# Fitting a nanobody to an HPt domain

A protein surface that mixes nonpolar and charged groups sets a binder two tasks at once: covering the hydrocarbon closely, and finding partners for the polar groups it removes from water. The site considered here, on an HPt domain-containing protein from Spirochaetales, is such a surface. It is mostly helical, with methionines and branched side chains lying near carboxylates, histidines and an asparagine.

Target sequence: MTGNMGKYNWEASAAQIGLAEIVFKRMVEIFIRETEADLKKLEQSCDLGDSEEIVLTAHHIKGAALNMEFNKLAQAAKNLENEARQGKLESAARSRAIIETELVEIRHSLS

Starting nanobody: QVQLQESGGGLVQPGGSLRLSCAASGTRLSNSFVGWYRQAPGKERELVASIFRRGSTFYAESVEGRFTISRDNVKNTLYLQMNSLKPEDTAMYYCRDNDYKSWGQGTQVTVSS

Computed backbone of the complex, before any changes:
């Protein structure tokens, strides 16, 4: 499976922060695990209408994603954060779904 | 808005220890992805260690087993315990907030042989 190979350049991303590719991929594995837990929290917070918790959780996902140059995921998290601050819960659900899709793509690309 | 203040740097002999601190205001470190970077003379900044919101930690290979990142949520402070210091650890050390845009002023660590 090589469909996503060109989407992520792990060597280049690692070099931007002074890491070898294999070490950076270990950080990506941690990111995936942390973000999966955050997504479960987001689902609960959205079900409860807890906009404050949505903002806090989206804020963390955004920062972690930016640090790893997962720019599409970070943009979706930024949108989610902003939408939750504005009480736009329908748009927030769409942004959450985008985060889920991007995370699946990252996991798939990590070989 | 976000303010980060590093401290705890200094001059130590090889094999020595230091504990760096980063006091934060304008953000809650308990809800953030945060980390330590360093920059040696003539080199680019590099990641040293990071800690995720849920407590997972990551270390650069060059410091793993010698450095420990931790966070005190009550004091809103990030720490880097540095043991078994080597001359190659000599650098300006910076903490960084969740947004990746904010840097502290840095604290100098010098390991003289």
């Amino acid at each position: 499976m090589t469909g996503n190979m060109g989407k992520y350049n792990w060597e280049a991303s690692a070099a931007q922060i002074g890491l070898a590719e294999i070490v950076f991929k270990r950080m990506v594995e941690i990111f995936i695990r942390e973000t999966e837990a955050d997504l479960k929290k987001l689902e609960q917070s959205c079900d409860l209408g807890d906009s404050e918790e949505i903002v806090l959780t989206a804020h963390h996902i955004k920062g972690a994603a930016l640090n790893m140059e997962f720019n599409k995921l970070a943009q979706a998290a930024k949108n989610l954060e902003n939408e939750a601050r504005q009480g736009k819960l329908e748009s927030a659900a769409r942004s959450r779904a985008i985060i889920e899709t991007e995370l699946v793509e990252i996991r798939h690309s990590l070989s | 808005q976000v303010q980060l203040q590093e401290s705890g740097g200094g001059l130590v002999q090889p094999g020595g220890s230091l504990r760096l601190s980063c006091a934060a205001s304008g953000t809650r470190l308990s809800n953030s992805f945060v980390g330590w970077y360093r920059q040696a003379p003539g080199k680019e900044r590099e990641l040293v260690a990071s800690i995720f919101r849920r407590g997972s930690t990551f270390y650069a290979e060059s410091v793993e087993g010698r450095f420990t990142i931790s966070r005190d949520n009550v004091k809103n402070t990030l720490y880097l315990q540095m043991n078994s210091l080597k001359p190659e650890d000599t650098a300006m050390y910076y903490c960084r907030d969740n947004d990746y845009k904010s840097w502290g002023q840095g604290t100098q660590v010098t390991v003289s042989s």

All structures and binding effects described here are computed, and none has been measured. Residues are numbered sequentially along each chain, not by an antibody scheme. Each mutant is made from, and compared with, the baseline, meaning the best design so far.

## 1. Phe33→Trp

The mutant carries Phe33→Trp, and its predicted binding is diminished. In the binder's CDR1, Phe33 rests against target Met27, Gly63, Ala64 and Asn67. The larger indole reaches Met68 but leaves Met27 and Gly63. Although hydrogen bonds form elsewhere, binder Leu47 loses its packing and backbone hydrogen bond with target Ile17, suggesting that the ring fits at its neighbors' expense.

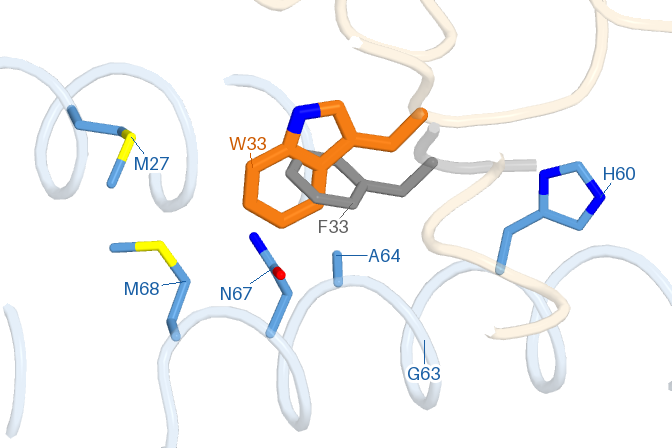
Phe33→Trp near target Met27, Ala64, Asn67 and Met68, with the old side chain gray, the new one orange and target residues blue. Each close-up shows one of several predicted models, with close polar atoms joined by dashes; a bond that most other predictions lack is treated as absent in the text.

## 2. Phe58→Leu

If the binder is given Phe58→Leu, it is expected to bind much worse. Phe58, in CDR2, covers a nonpolar patch formed by target Leu19, Val23, Met27 and Ile30. With leucine, no reliable complex is predicted, so hydrophobic character alone appears insufficient here.

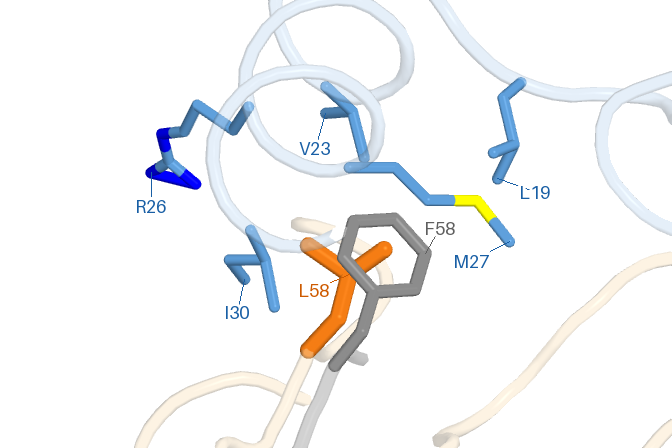
Phe58→Leu with target Leu19, Val23, Met27 and Ile30.

## 3. Arg54→Val

In the Arg54→Val mutant, the modelled hold on the target is far weaker. Arg54 of CDR2 lies along target Glu34 and Ala37, hydrogen-bonds to the Ala37 backbone and forms a salt bridge with Asp38. Valine has neither the reach nor the polar tip for this, which may explain why the mutant finds no dependable placement.

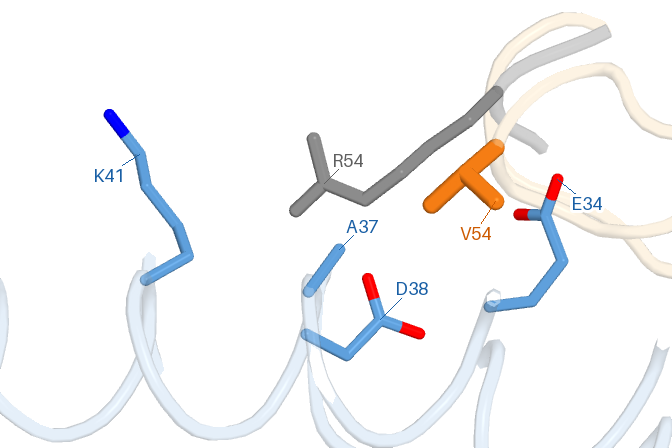
Arg54→Val, laid onto the earlier design's pose, beside target Glu34, Ala37 and Asp38.

## 4. Phe52→Met

For Phe52→Met, the prediction is that binding falls sharply. The ring of Phe52, also in CDR2, sits among target Ile30, Phe31, Glu34, His60, Ala64 and Met68. A flexible thioether is probably a poor replacement for this rigid, flat surface, and the mutant's position on the target is uncertain.

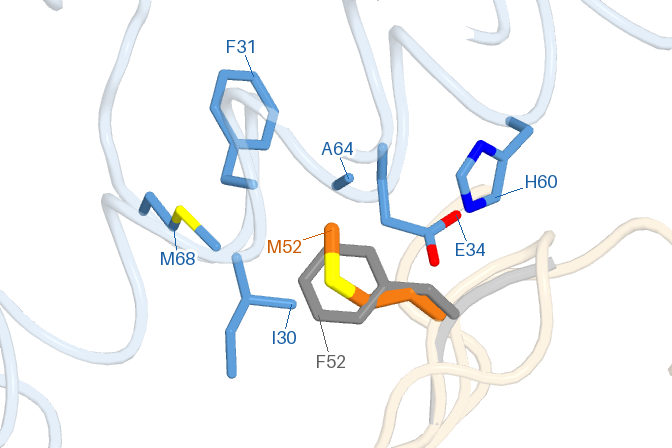
Phe52→Met, laid onto the earlier design's pose, among target Ile30, Phe31, Glu34, His60, Ala64 and Met68.

## 5. Phe58→Ile

With Phe58→Ile, predicted binding is enhanced. Isoleucine keeps target Met27 and Ile30, gives up Leu19 and Val23, and meets Arg26. Around it, binder Leu47 takes over Leu19 and binder Phe52 reaches Met27, although the hydrogen bond from binder Tyr37 to target Asn67 is lost.

Since the isomeric leucine fares so poorly, smaller size cannot be the whole explanation. Branching at the β-carbon may give a shape that lets the neighbors settle against the target. This mutant becomes the baseline.

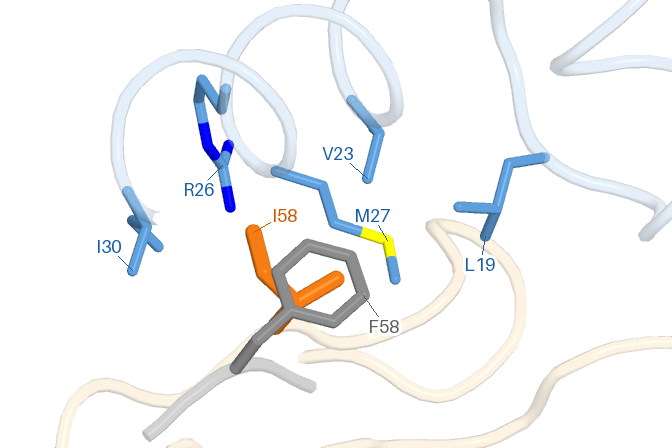
Phe58→Ile with target Leu19, Val23, Arg26, Met27 and Ile30.

## 6. Arg54→Lys

Given Arg54→Lys, the binder will likely bind much worse. In the baseline, Arg54 hydrogen-bonds with target Glu34, lies against Ala37 and pairs with Asp38. Lysine preserves the charge, yet yields no trustworthy complex. The site seems to need arginine's longer reach or its planar guanidinium, which can donate hydrogen bonds across a broad edge.

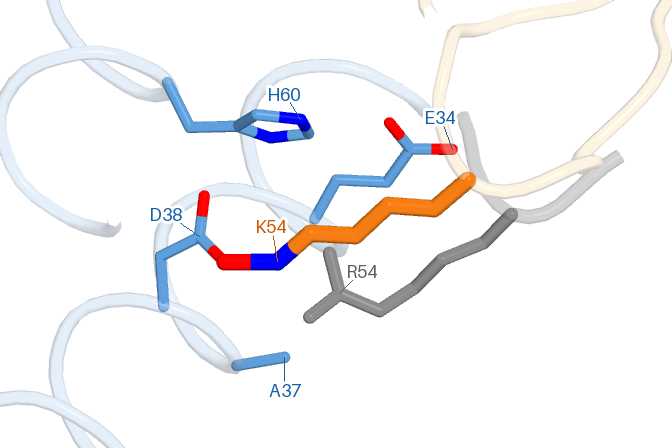
Arg54→Lys beside target Glu34, Ala37 and Asp38.

## 7. Phe33→Trp

In the Phe33→Trp mutant of the current baseline, the predicted hold is far stronger. Here Phe33 touches only target Met27 and Asn67. Tryptophan keeps both and adds Ala64 and Met68. Binder Tyr100 loses a hydrogen bond to target His59, but binder Leu47 stays on target Ile17.

The only sequence difference from mutant 1 is Ile58, which presumably lets the binder sit so that the indole fits. The worth of a substitution can thus depend on another position. Trp33 joins Ile58 in the baseline.

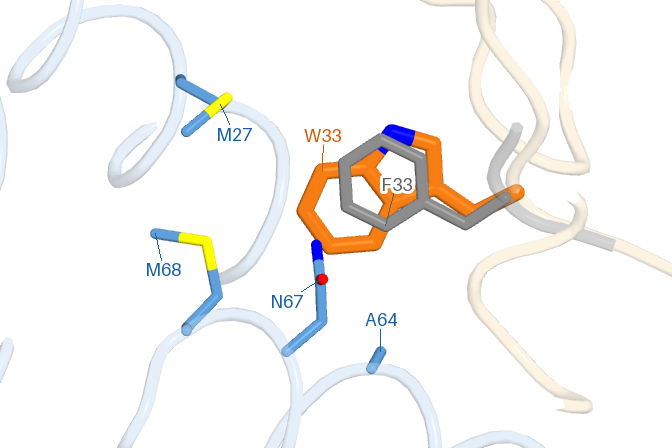
Phe33→Trp with target Met27, Ala64, Asn67 and Met68.

## 8. Trp33→Tyr

The prediction for Trp33→Tyr is a steep drop in binding. Tyrosine retains target Met27 and Asn67 and even hydrogen-bonds to the latter, but like the phenylalanine just replaced, it misses Ala64 and Met68. The polar bond apparently cannot repay the lost nonpolar contact.

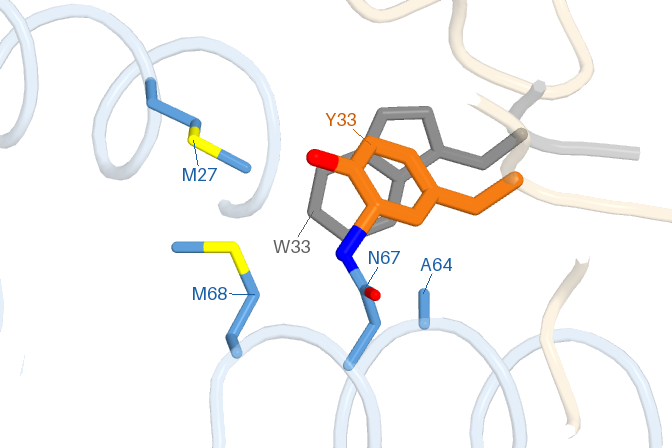
Trp33→Tyr with target Met27, Ala64, Asn67 and Met68.

## 9. Asn31→Glu

Under Asn31→Glu, predicted binding is essentially preserved. This CDR1 residue hydrogen-bonds to target His60 through its backbone, which glutamate does equally well, so the side chain probably matters little. A new contact between binder Glu61 and target Ala20 brings no clear benefit, and the baseline keeps Asn31.

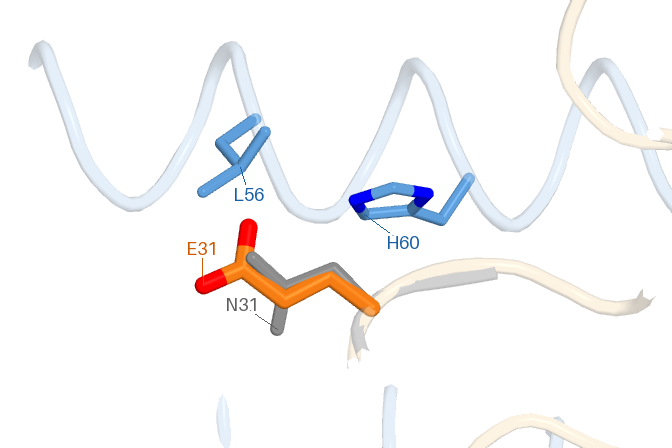
Asn31→Glu near target Leu56 and His60.

## 10. Tyr100→Arg

If the binder receives Tyr100→Arg, it is expected to bind far worse. Tyr100, in CDR3, leans on target His59, whereas arginine makes no lasting contact. Binder Asn31 also releases target His60, and binder Leu47 releases target Ile17. These wider losses suggest that the ring helps seat the whole binder.

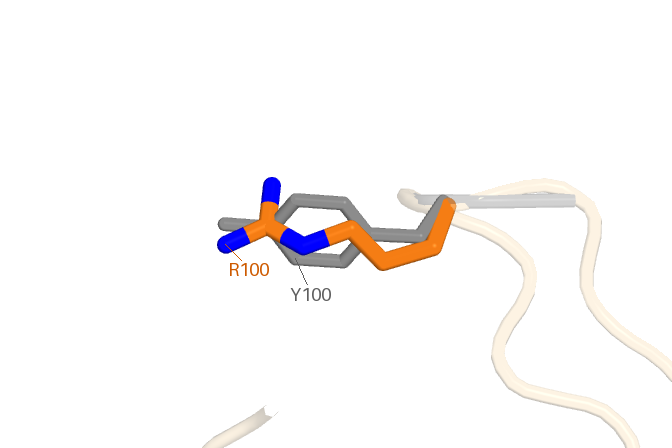
Tyr100→Arg, with the old binder laid onto the new pose and no target residue close enough to be drawn.

## 11. Lys101→Leu

In the Lys101→Leu mutant, the computed hold on the target is stronger. Lys101 of CDR3 only grazes target Leu66. Leucine settles against both Leu66 and Asn67, and the adjacent binder Tyr100 gains contact with target His60. A nonpolar side chain plausibly suits this spot because it can cover Leu66 without drawing a charge out of water. Leu101 is added to the baseline.

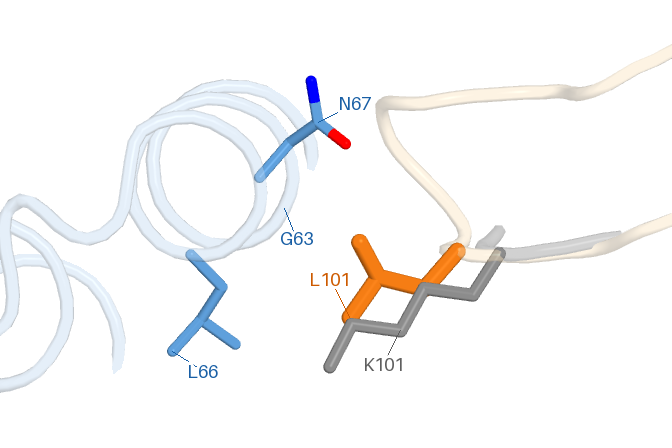
Lys101→Leu with target Gly63, Leu66 and Asn67.

## 12. Asp99→Tyr

For Asp99→Tyr, predicted binding is about level. Asp99, in CDR3, touches target His60 and hydrogen-bonds to it. Tyrosine gives up the bond but spans His60 and Ala64, while binder Asn31 and Arg53 lose their His60 contacts. Gains and losses appear to cancel, and Asp99 stays.

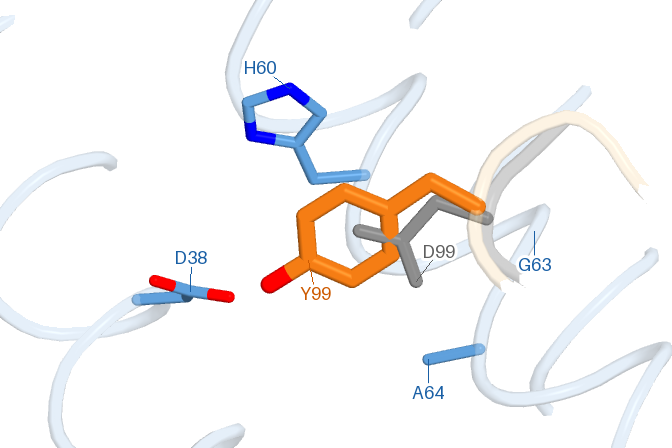
Asp99→Tyr near target His60, Gly63 and Ala64.

## 13. Phe52→Tyr

The substitution Phe52→Tyr diminishes predicted binding. Phe52 now nestles against target Met27, Ile30, Phe31 and Glu34. Tyrosine keeps Ile30 and Glu34 but loses Phe31 and Met27, the latter passing to binder Leu47. Its hydroxyl finds no hydrogen-bond partner on the target and probably pushes the ring out of its nonpolar recess.

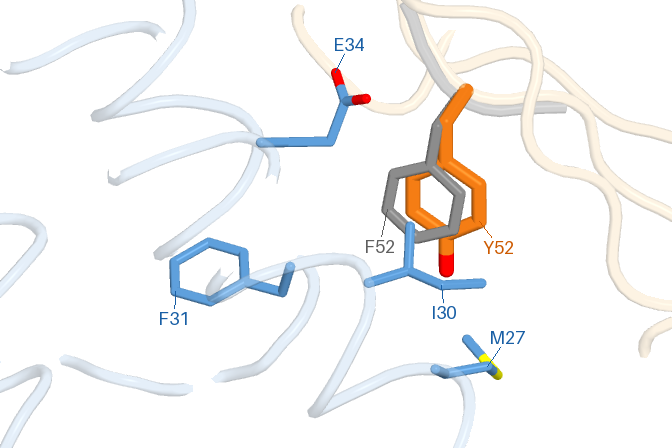
Phe52→Tyr with target Met27, Ile30, Phe31 and Glu34.

## 14. Arg54→Pro

With Arg54→Pro, the binder is likely to bind much worse. Arg54 here forms salt bridges with both target Glu34 and Asp38, and hydrogen-bonds to Glu34. Proline has neither a charge nor a backbone NH, and merely touches Glu34. Binder Arg53 picks up a salt bridge to that glutamate, but binder Phe52 leaves target Phe31 and binder Ser56 leaves target Ile30. Arg54 may therefore also hold CDR2 in position.

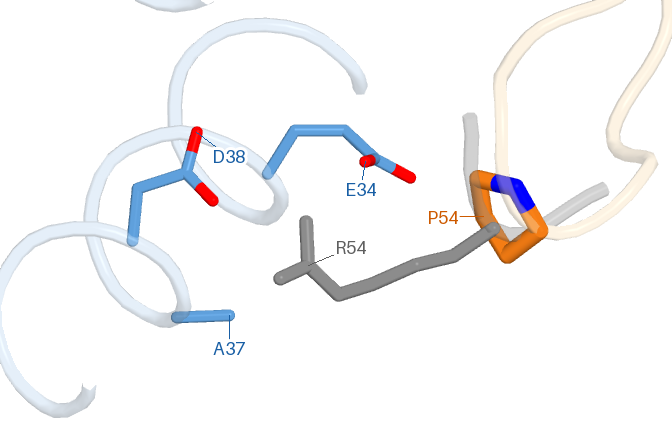
Arg54→Pro beside target Glu34, Ala37 and Asp38.

## 15. Asn98→Arg

In the Asn98→Arg mutant, the modelled hold is far weaker. Asn98 of CDR3 lies against target Asn67. Arginine instead touches Gly63 and hydrogen-bonds to His59, while binder Asp99 loses target His60 altogether. The long side chain seems to disturb the loop, at a cost not offset by the new bond or by relief of a like-charge approach between binder Arg53 and target Lys41.

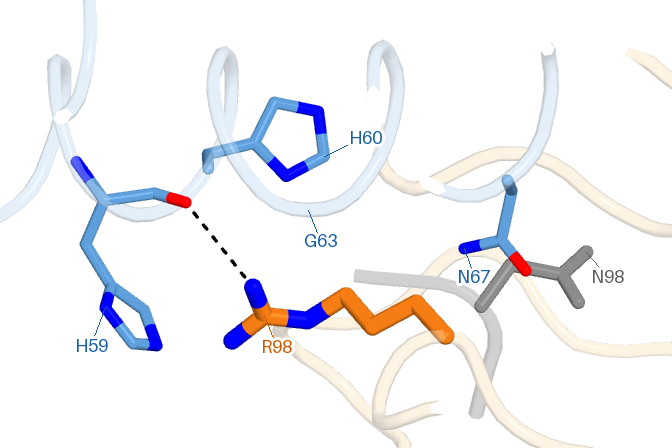
Asn98→Arg near target His59, His60, Gly63 and Asn67.

## 16. Phe52→Leu

The prediction for Phe52→Leu is a large fall in binding. No convincing complex remains once the ring is taken from target Met27, Ile30, Phe31 and Glu34. Together with the methionine and tyrosine mutants, this suggests that the recess needs a side chain that is both aromatic and wholly nonpolar.

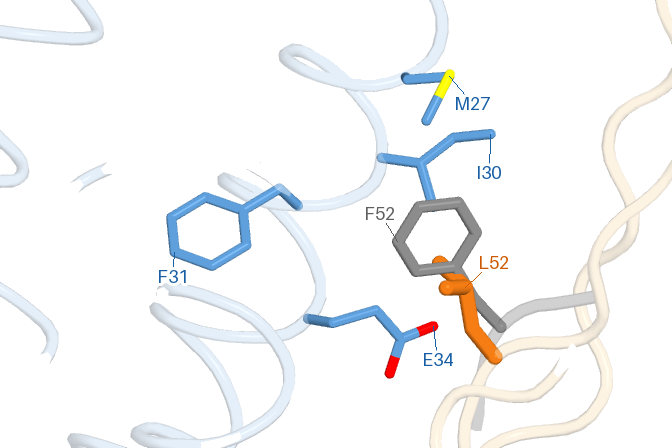
Phe52→Leu with target Met27, Ile30, Phe31 and Glu34.

## 17. Asp99→Thr

With Asp99→Thr, predicted binding is largely preserved. Threonine still touches target His60 but makes no hydrogen bond to it, and binder Asn31 and Tyr100 lose their contacts with that histidine. The contacts do not show why this costs so little. As with tyrosine, the aspartate's hydrogen bond appears dispensable, and the baseline is unchanged.

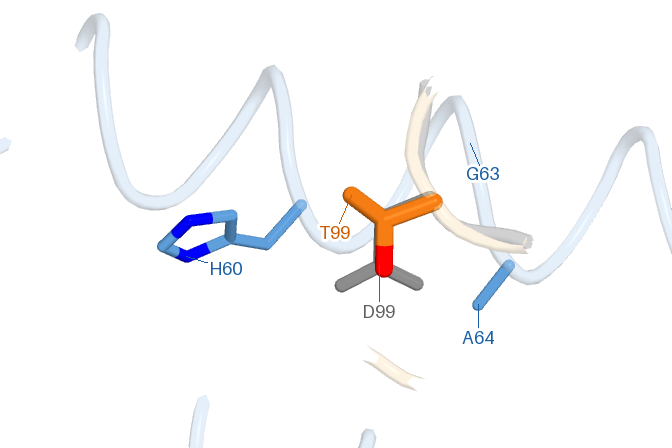
Asp99→Thr near target His60, Gly63 and Ala64.

## What this target wants from a binder

The best design is mutant 11, which carries Phe33→Trp + Phe58→Ile + Lys101→Leu. It is predicted to bind far better than the starting nanobody, and its interface is modelled with confidence.

Final sequence: QVQLQESGGGLVQPGGSLRLSCAASGTRLSNSWVGWYRQAPGKERELVASIFRRGSTIYAESVEGRFTISRDNVKNTLYLQMNSLKPEDTAMYYCRDNDYLSWGQGTQVTVSS

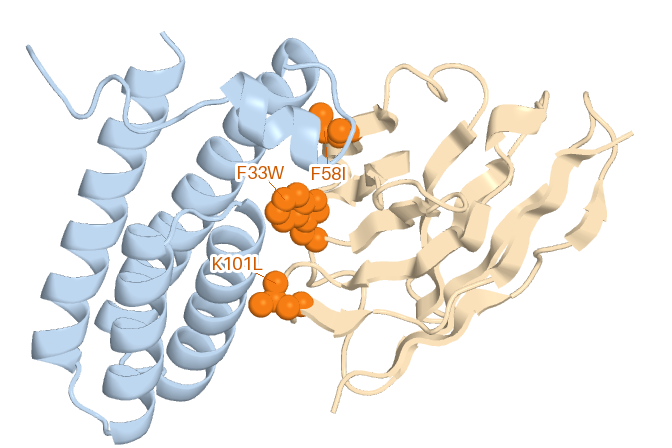
The final complex, with the target pale blue, the binder pale orange and the side chains that differ from the start shown as orange spheres.

The predictions favor a closely shaped nonpolar core around target Met27. Binder position 52 calls for phenylalanine against target Ile30 and Phe31, and position 58 for isoleucine over target Met27 and Ile30. With that isoleucine present, position 33 does best with tryptophan, which extends to target Ala64 and Met68.

Beside this core, they favor arginine at binder position 54, facing target Glu34 and Asp38. In CDR3 they favor keeping Asn98 against target Asn67 and Tyr100 against target His59 and His60, with leucine at 101 to cover target Leu66. Binder positions 31 and 99 tolerate the substitutions tried.

The choices to avoid in the binder are methionine, leucine or tyrosine at 52; valine, proline or even lysine at 54; leucine at 58; tyrosine at 33; and arginine at 98 or 100. In these models, matching charge or hydrophobicity is not enough at the core positions, where a side chain also needs a shape that suits both the target and its own neighbors.